Engineer: How does a minibinder satisfy the backbone hydrogen bonds of target strands while fitting the greasy and charged side chains around them? The target is a methyltransferase from Asteraceae: MALVDILHMNSGSGDSSYTNNSLFTKIVMQKTAPFLKRTIKGMANKDILSDHCFMIADLGCSSGMNTLSLASNIIDIVHEVCQENNRKTPQFQVCLNDLFGNDFNNVFKLLPNFYKTLRKCKGEQIGPCFVSVVPGSFYGRLFPDESLHLIHSSYSVHWLSQVPEGLENNKQNIYIAKTSPLDVLQAYGKQFQTDFTKFLQLRYEEIVHDGRMVIVFQSRSSLDPTNDECSTLWELLIMSLLEMLKEGLVLESDINSFNLPFYFPHGDELRRIIEEDGSFSLDDIDIFEVDWDQHDMECNNRGKKTTKSIRAVTELLFSSHFGNSIIDMLFKKFEKKLADHLATKKTRHLD

The starting binder is: MLNIPHPLAPLRPDSDNIIVLRRFHGRARLYFDEDEILVLDLDPRMTEEDRASVLAVARRVLARIERETGRRYRLRVRIVDIDR

In silico complex, binder last:
Amino acid sequence: MALVDILHMNSGSGDSSYTNNSLFTKIVMQKTAPFLKRTIKGMANKDILSDHCFMIADLGCSSGMNTLSLASNIIDIVHEVCQENNRKTPQFQVCLNDLFGNDFNNVFKLLPNFYKTLRKCKGEQIGPCFVSVVPGSFYGRLFPDESLHLIHSSYSVHWLSQVPEGLENNKQNIYIAKTSPLDVLQAYGKQFQTDFTKFLQLRYEEIVHDGRMVIVFQSRSSLDPTNDECSTLWELLIMSLLEMLKEGLVLESDINSFNLPFYFPHGDELRRIIEEDGSFSLDDIDIFEVDWDQHDMECNNRGKKTTKSIRAVTELLFSSHFGNSIIDMLFKKFEKKLADHLATKKTRHLD
Amino acid sequence: MLNIPHPLAPLRPDSDNIIVLRRFHGRARLYFDEDEILVLDLDPRMTEEDRASVLAVARRVLARIERETGRRYRLRVRIVDIDR
Repeated sequence: MALVDILHMNSGSGDSSYTNNSLFTKIVMQKTAPFLKRTIKGMANKDILSDHCFMIADLGCSSGMNTLSLASNIIDIVHEVCQENNRKTPQFQVCLNDLFGNDFNNVFKLLPNFYKTLRKCKGEQIGPCFVSVVPGSFYGRLFPDESLHLIHSSYSVHWLSQVPEGLENNKQNIYIAKTSPLDVLQAYGKQFQTDFTKFLQLRYEEIVHDGRMVIVFQSRSSLDPTNDECSTLWELLIMSLLEMLKEGLVLESDINSFNLPFYFPHGDELRRIIEEDGSFSLDDIDIFEVDWDQHDMECNNRGKKTTKSIRAVTELLFSSHFGNSIIDMLFKKFEKKLADHLATKKTRHLD
Repeated sequence: MLNIPHPLAPLRPDSDNIIVLRRFHGRARLYFDEDEILVLDLDPRMTEEDRASVLAVARRVLARIERETGRRYRLRVRIVDIDR
């Protein structure tokens, strides 16, 4: 079974409140807005905004309220820039992309209110914005040649097209860990380089000349991918699985054949891949932080929000490989270990 | 693929990176030929701005390689339709 057949959010549980954290979304949009505005001003200077329709793609759009909030934010910025330049605001086509398993019906249910909000906030914007979906992997072609003006992707491109080859020596690990041999680290890095290069080459064909792509990555500040800050969550998950192995609930062969299909790059890696590819100018690269997880550290919900988040992202990977029967126990053990870890971390911060 | 606020670095994200990319009017390619000359191929459709950006990259790459190997290399620039 290919990863594209497995990967999607568990959006039907009603517990999608994890994906509806309006405070986090607001902070991220505030931190990214200056970059979006500079980008769109640069497009105005190249006369790209004079086209009849401004074509926007959001790659890895998911299925929650945040999906349309981003589109609204981009539309607002384009409108603002057009007014500052005494130009008519174009029509918009917003193309929402995710894998075939994504709950796009949930997105459709949100559209009436999205259109109402656009009309209310933008006056004569009613009817000039059209929303469509384009399901499929962004490691393949998604759009016609030179059809898009702006491509956005947020917290998506760290997903690999496949589990890396050459992980047979990553015993009792599910990701990069301190005990992983060097060839495991190299396999993950190589897979990401291949995937991101392909991603760039595919988007190059689909975006117009001087078109822009804005990508937000979950990344690392350390050149060492085994640094504690990069690896702690996955190490707590494997510790949970190893306890279950000791209890006879999972097989060692199943643990040793399971590896998570993502990679968190360093900014230097992103720069090198982009520059070696030669399809795009890297106009901005910057680091920001969102301190949204402090509440989990300080209250009786020790690690519950984070556990729900990790489960929502990874549950289908675990259940596809280990079966459904162990999932509740796995995340119960993970939550306990996470709570213990957060207690230790809180003590250090107070010193 | 996932619109999850910070779930995979959630205990303490080390960083989030934002990058902004602009599509060139054509492609560039940088490689060593059989004579160990570093060749920069530039698409004829590239603007002056595109070419300046790619040349700056080529010079940084050359400097890094010379530092790492201790050797000097030549850089040759060509105008070539890479898609052919």

Analyst: Its first strand pairs with target strands on both sides, with loops and a helix adding contacts. Every structure here is modelled, and every outcome is a prediction rather than a measurement.

Engineer: What do S15R and D16N do in that strand?

Analyst: Binder Ser15 hydrogen-bonds to target Ser219, and Asp16 sits against target Tyr155 and Phe288. This design is predicted to bind better and becomes the incumbent. Arg15 reaches target Ser221 and Glu289, while Asn16 adds a hydrogen bond to Phe288's backbone. Either replacement could be responsible.

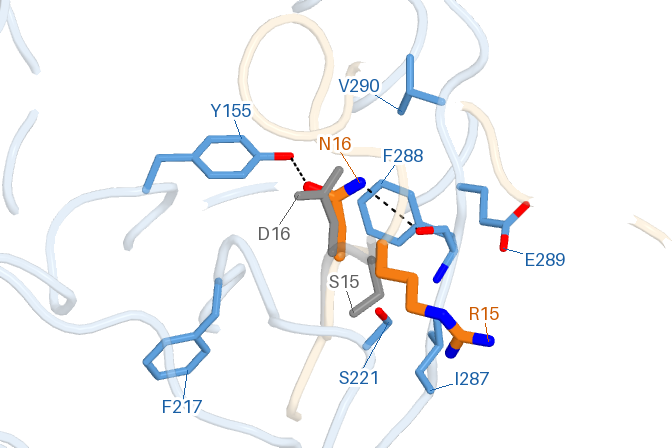
S15R and D16N near target Tyr155, Phe288 and Glu289, with old side chains gray, new ones orange and target residues blue. Each close-up shows one of several predicted models, with close polar atoms joined by dashes; only those that persist from model to model count as bonds in the text.

Engineer: And N16D, reversing just one?

Analyst: Binder Asn16 hydrogen-bonds to target Tyr155 and the Phe288 backbone. The modelled interaction gets much weaker, so Asn16 stays. Aspartate keeps the Tyr155 bond, but its side chain cannot donate to the backbone. Placing a charge among aromatic rings is probably costly.

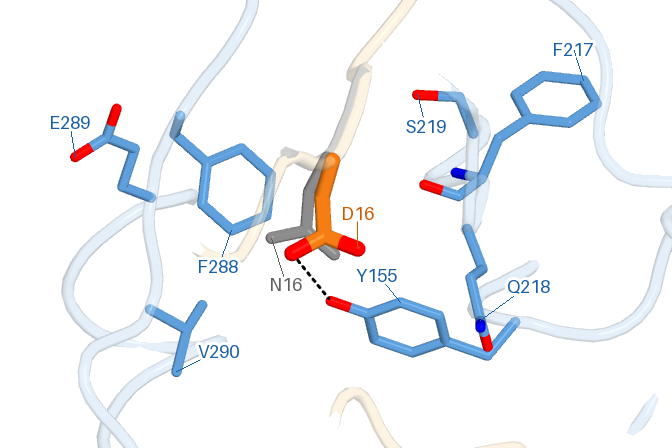
N16D beside target Tyr155 and Phe288.

Engineer: What about N17T, next along the strand?

Analyst: Binder Asn17 bonds to target Phe217, Ser219 and Asp286 and touches Leu270. Predicted binding improves, and the replacement is kept. Threonine loses the Asp286 bond but adds contact with target Ile285. Its branched shape probably suits both the strand and these nonpolar neighbours.

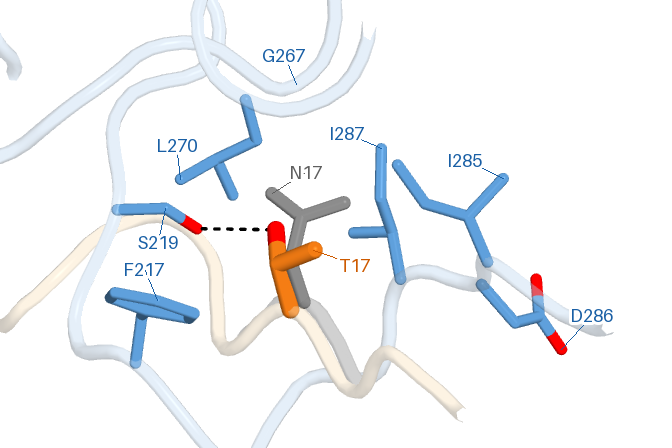
N17T among target Ser219, Leu270 and Ile285.

Engineer: How does R15Q fare?

Analyst: Binder Arg15 now forms a salt bridge with target Glu289 and lies against Arg220, Ser221 and Ile287. The modelled interaction is about the same, so the incumbent stands. Glutamine retains the Ser221 contact and backbone bonds to target Ser219, suggesting that the salt bridge is dispensable.

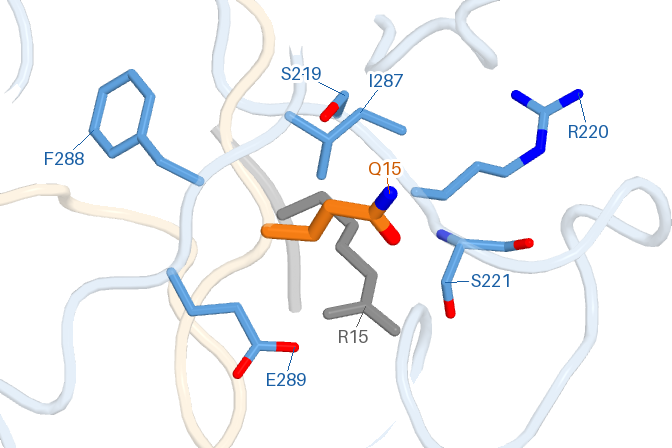
R15Q near target Ser219, Ser221 and Glu289.

Engineer: What happens with N16S?

Analyst: Binder Asn16 uses its side chain to bond with target Tyr155 and the Phe288 backbone. Predicted binding hardly changes, and Asn16 remains. The pose shifts, with serine keeping the Tyr155 bond and strand pairing. The extra bond to Phe288 thus looks optional, pointing to charge as aspartate's problem.

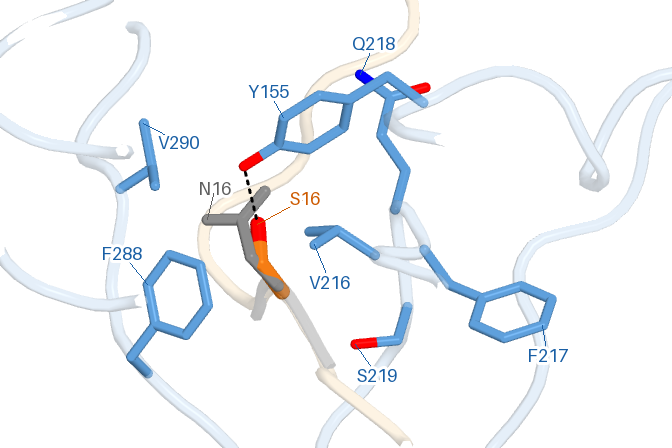
N16S beside target Tyr155, Val216 and Phe288.

Engineer: Suppose H6L, N16D and A28V come together?

Analyst: In the binder, loop residue His6 has no steady partner, Asn16 meets target Tyr155 and Phe288, and second-strand Ala28 pairs with target Gly278. This design is predicted to bind far worse and is dropped. Leu6 and Val28 only graze the target, and the Gly278 backbone bond disappears. Asp16 could explain the loss, given its effect alone, though the others may contribute.

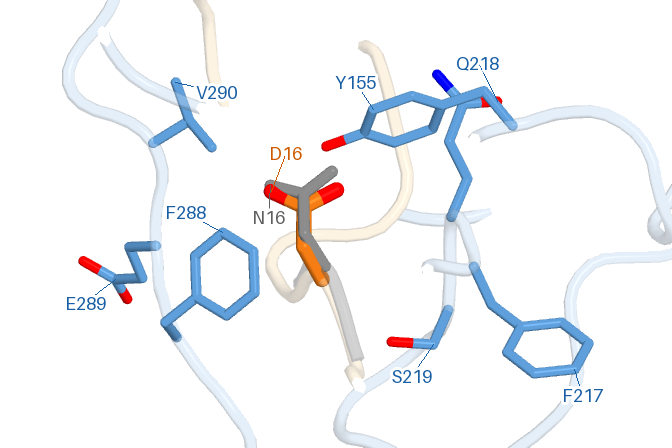
N16D, one of this design's replacements, near target Tyr155 and Phe288.

Engineer: What of I18Q, L21E and R22V in the first strand?

Analyst: Binder Ile18 nestles against target Phe35, Val214 and Val216, and Leu21 against target Met213, Ile274, Phe280 and Leu282. Arg22 forms salt bridges with target Asp210 and Asp283. The modelled interaction gets far weaker, leaving the incumbent in place. No reliable pose emerges, so new contacts are unknown. Polar groups in greasy pockets are a plausible cause, but no replacement is isolated.

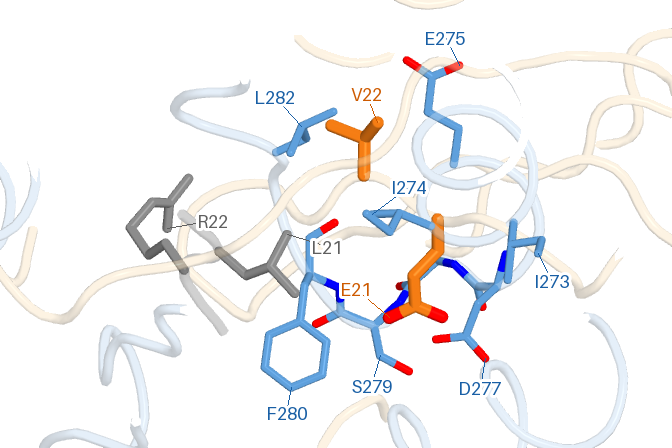
L21E and R22V, overlaid on the incumbent's pose, near target Ile274, Phe280 and Leu282.

Engineer: And V20N, in the same stretch?

Analyst: Binder Val20 rests on target Phe35, Thr39 and Asp284. The design is predicted to bind about equally well, and valine stays. Asparagine preserves those contacts and hydrogen-bonds to target Thr39 and Arg212, perhaps just repaying the cost of taking an amide out of water.

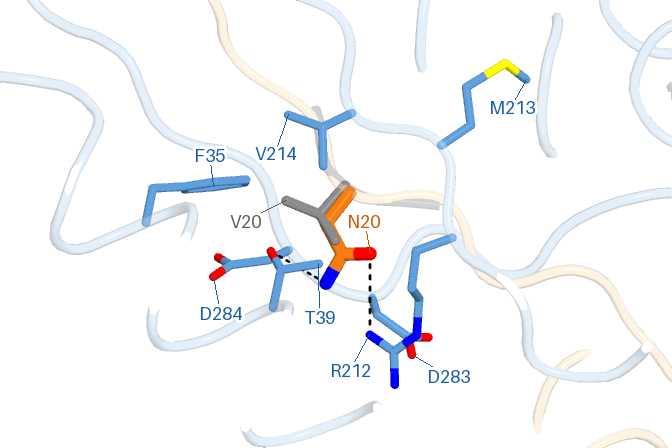
V20N near target Phe35, Thr39 and Arg212.

Engineer: What does V57Q do on the helix?

Analyst: Binder Val57 touches target Glu275. Here the modelled interaction gets stronger, giving a new incumbent. Glutamine keeps that contact and hydrogen-bonds to the backbone of target Phe280 and Leu282. Its longer, polar side chain likely satisfies groups that valine cannot.

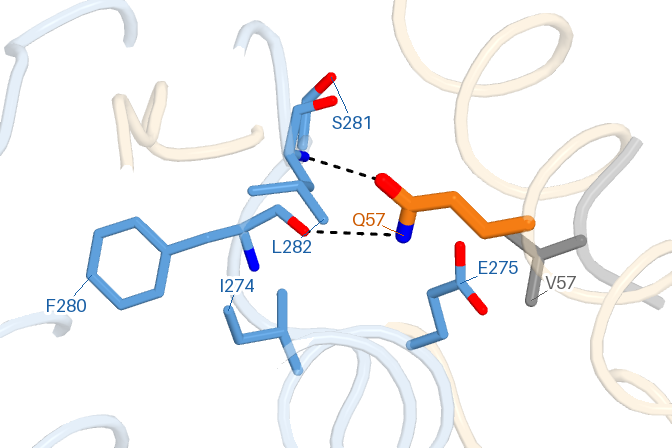
V57Q beside target Glu275, Phe280 and Leu282.

Engineer: How about N16F with the loop replacements H25I and G26W?

Analyst: Binder Asn16 bonds to target Tyr155, His25 bonds to target His209 and Asp210, and Gly26 skims target Tyr204 and Gly278. Predicted binding is much worse, so none is kept. Phe16 gains nonpolar contacts, including target Val216 and Val290, while Trp26 only brushes Tyr204. Side-chain hydrogen bonds vanish at positions 16 and 25, which may matter, but the blame cannot be divided.

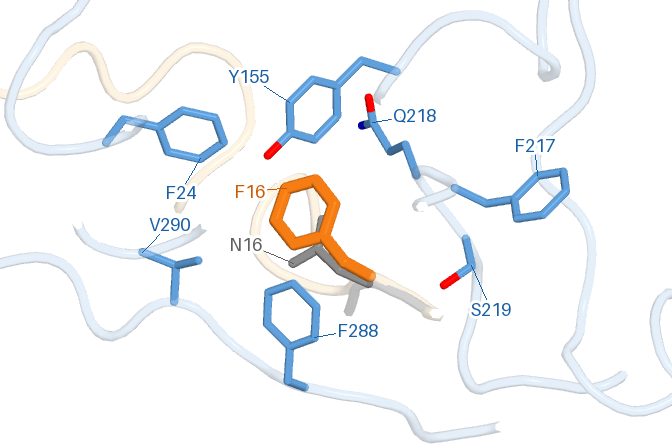
N16F among target Phe24, Tyr155, Phe288 and Val290.

Engineer: What does N16S do now that the binder carries Gln57?

Analyst: Binder Asn16 still lies against target Tyr155 and Phe288. The modelled interaction again holds level, and the incumbent is unchanged. Serine retains both neighbours and the Tyr155 hydrogen bond, so a small neutral residue seems sufficient.

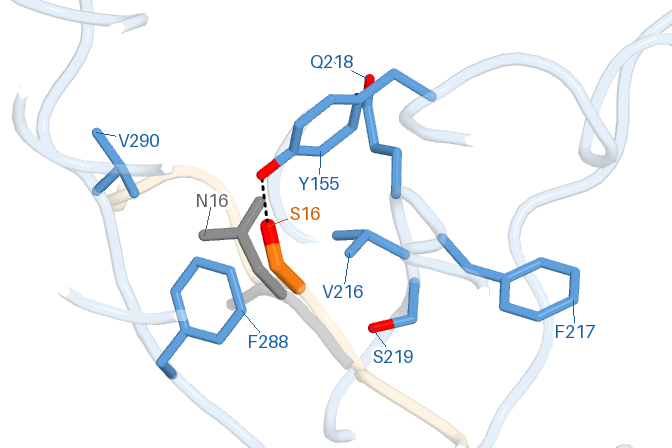
N16S near target Tyr155, Phe288 and Val290.

Engineer: And R22L alone?

Analyst: Binder Arg22 pairs its charge with target Asp210 and Asp283, and its backbone with Ser281. The design is predicted to bind far worse and is set aside. Leu22 occupies Leu21's former pocket, among target Met213, Ile274, Phe280 and Leu282, while binder Asn16 takes over Arg15's pairing with target Ser219. The strand has apparently slipped by one residue, suggesting that arginine helps fix its register.

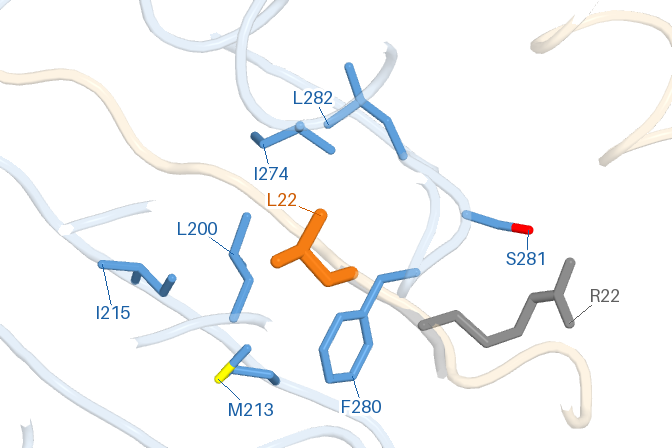
R22L with target Met213, Ile274, Phe280 and Leu282.

Engineer: What about N3Q in the opening loop?

Analyst: Binder Asn3 hydrogen-bonds to target Tyr18 and touches Tyr155. There is no clear change in predicted binding, so Asn3 stays. Glutamine loses the bond but touches both tyrosines and target Phe24, possibly an even trade.

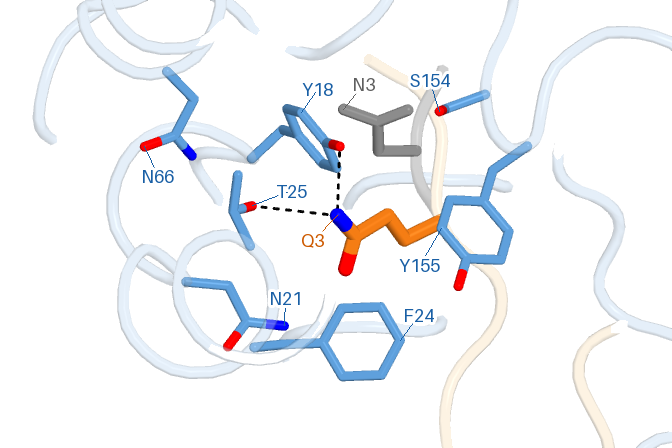
N3Q near target Tyr18, Phe24 and Tyr155.

Engineer: How do I19V, F24L and R64Y fare together?

Analyst: Binder Ile19, in the strand, contacts target Ile215, Phe217, Leu282 and Ile285. The binder's loop residue Phe24 lies along target Gly278 to Ser281. Its helical Arg64 forms a salt bridge with target Glu275 but sits near Arg272. The modelled interaction gets stronger, and all three are kept. Val19 and Leu24 maintain backbone pairing with less packing, while Tyr64 rests on Arg272 without the salt bridge. Relief of charge repulsion may help, though no replacement can be credited alone.

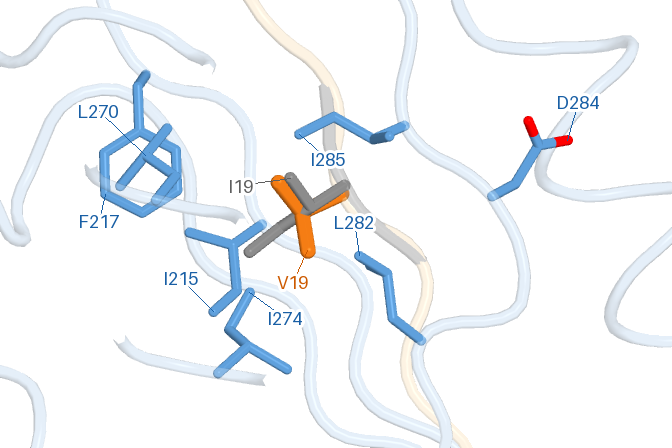
I19V among target Ile215, Phe217, Leu282 and Ile285.

Engineer: And N16L?

Analyst: Binder Asn16 retains its bonds to target Tyr155 and Phe288. Predicted binding is essentially unchanged, so the incumbent stays. Leucine gives up side-chain hydrogen bonding and adds contact with target Val216 and Val290, which probably compensates.

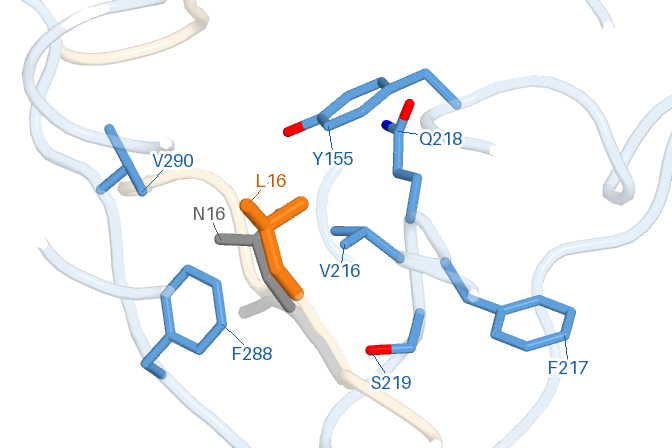
N16L beside target Tyr155, Val216, Phe288 and Val290.

Engineer: Which design is best overall?

Analyst: The incumbent, carrying S15R, D16N, N17T, I19V, F24L, V57Q and R64Y, is predicted to bind far better than the start, with a confidently modelled interface. Its sequence is: MLNIPHPLAPLRPDRNTIVVLRRLHGRARLYFDEDEILVLDLDPRMTEEDRASVLAQARRVLAYIERETGRRYRLRVRIVDIDR

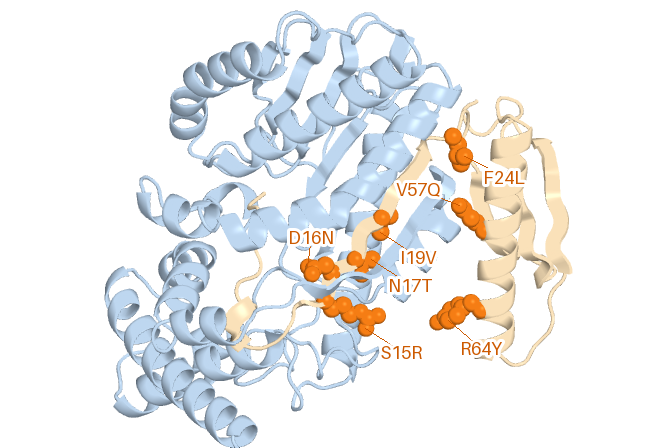
The final complex, with the target pale blue, the binder pale orange and side chains that differ from the start as orange spheres.

Engineer: What does this target want from a binder?

Analyst: The predictions favor a strand paired in register through binder positions 15 to 23. Position 16 wants a neutral side chain: asparagine, serine and leucine perform alike. Threonine suits 17, combining hydrogen bonding with nonpolar contact. Ile18, Val19 and Leu21 fill hydrophobic sites, although none is varied alone, and Arg22 faces target Asp210. On the binder's helix, glutamine at 57 reaches the target backbone, and an uncharged residue at 64 may suit target Arg272. Binder positions 3 and 15 tolerate glutamine, and 20 tolerates asparagine.

The predictions argue against aspartate at 16 and leucine at 22, where a greasy residue can draw the strand out of register. Less certainly, they disfavor making 18 and 21 polar or removing binder His25's hydrogen bonds.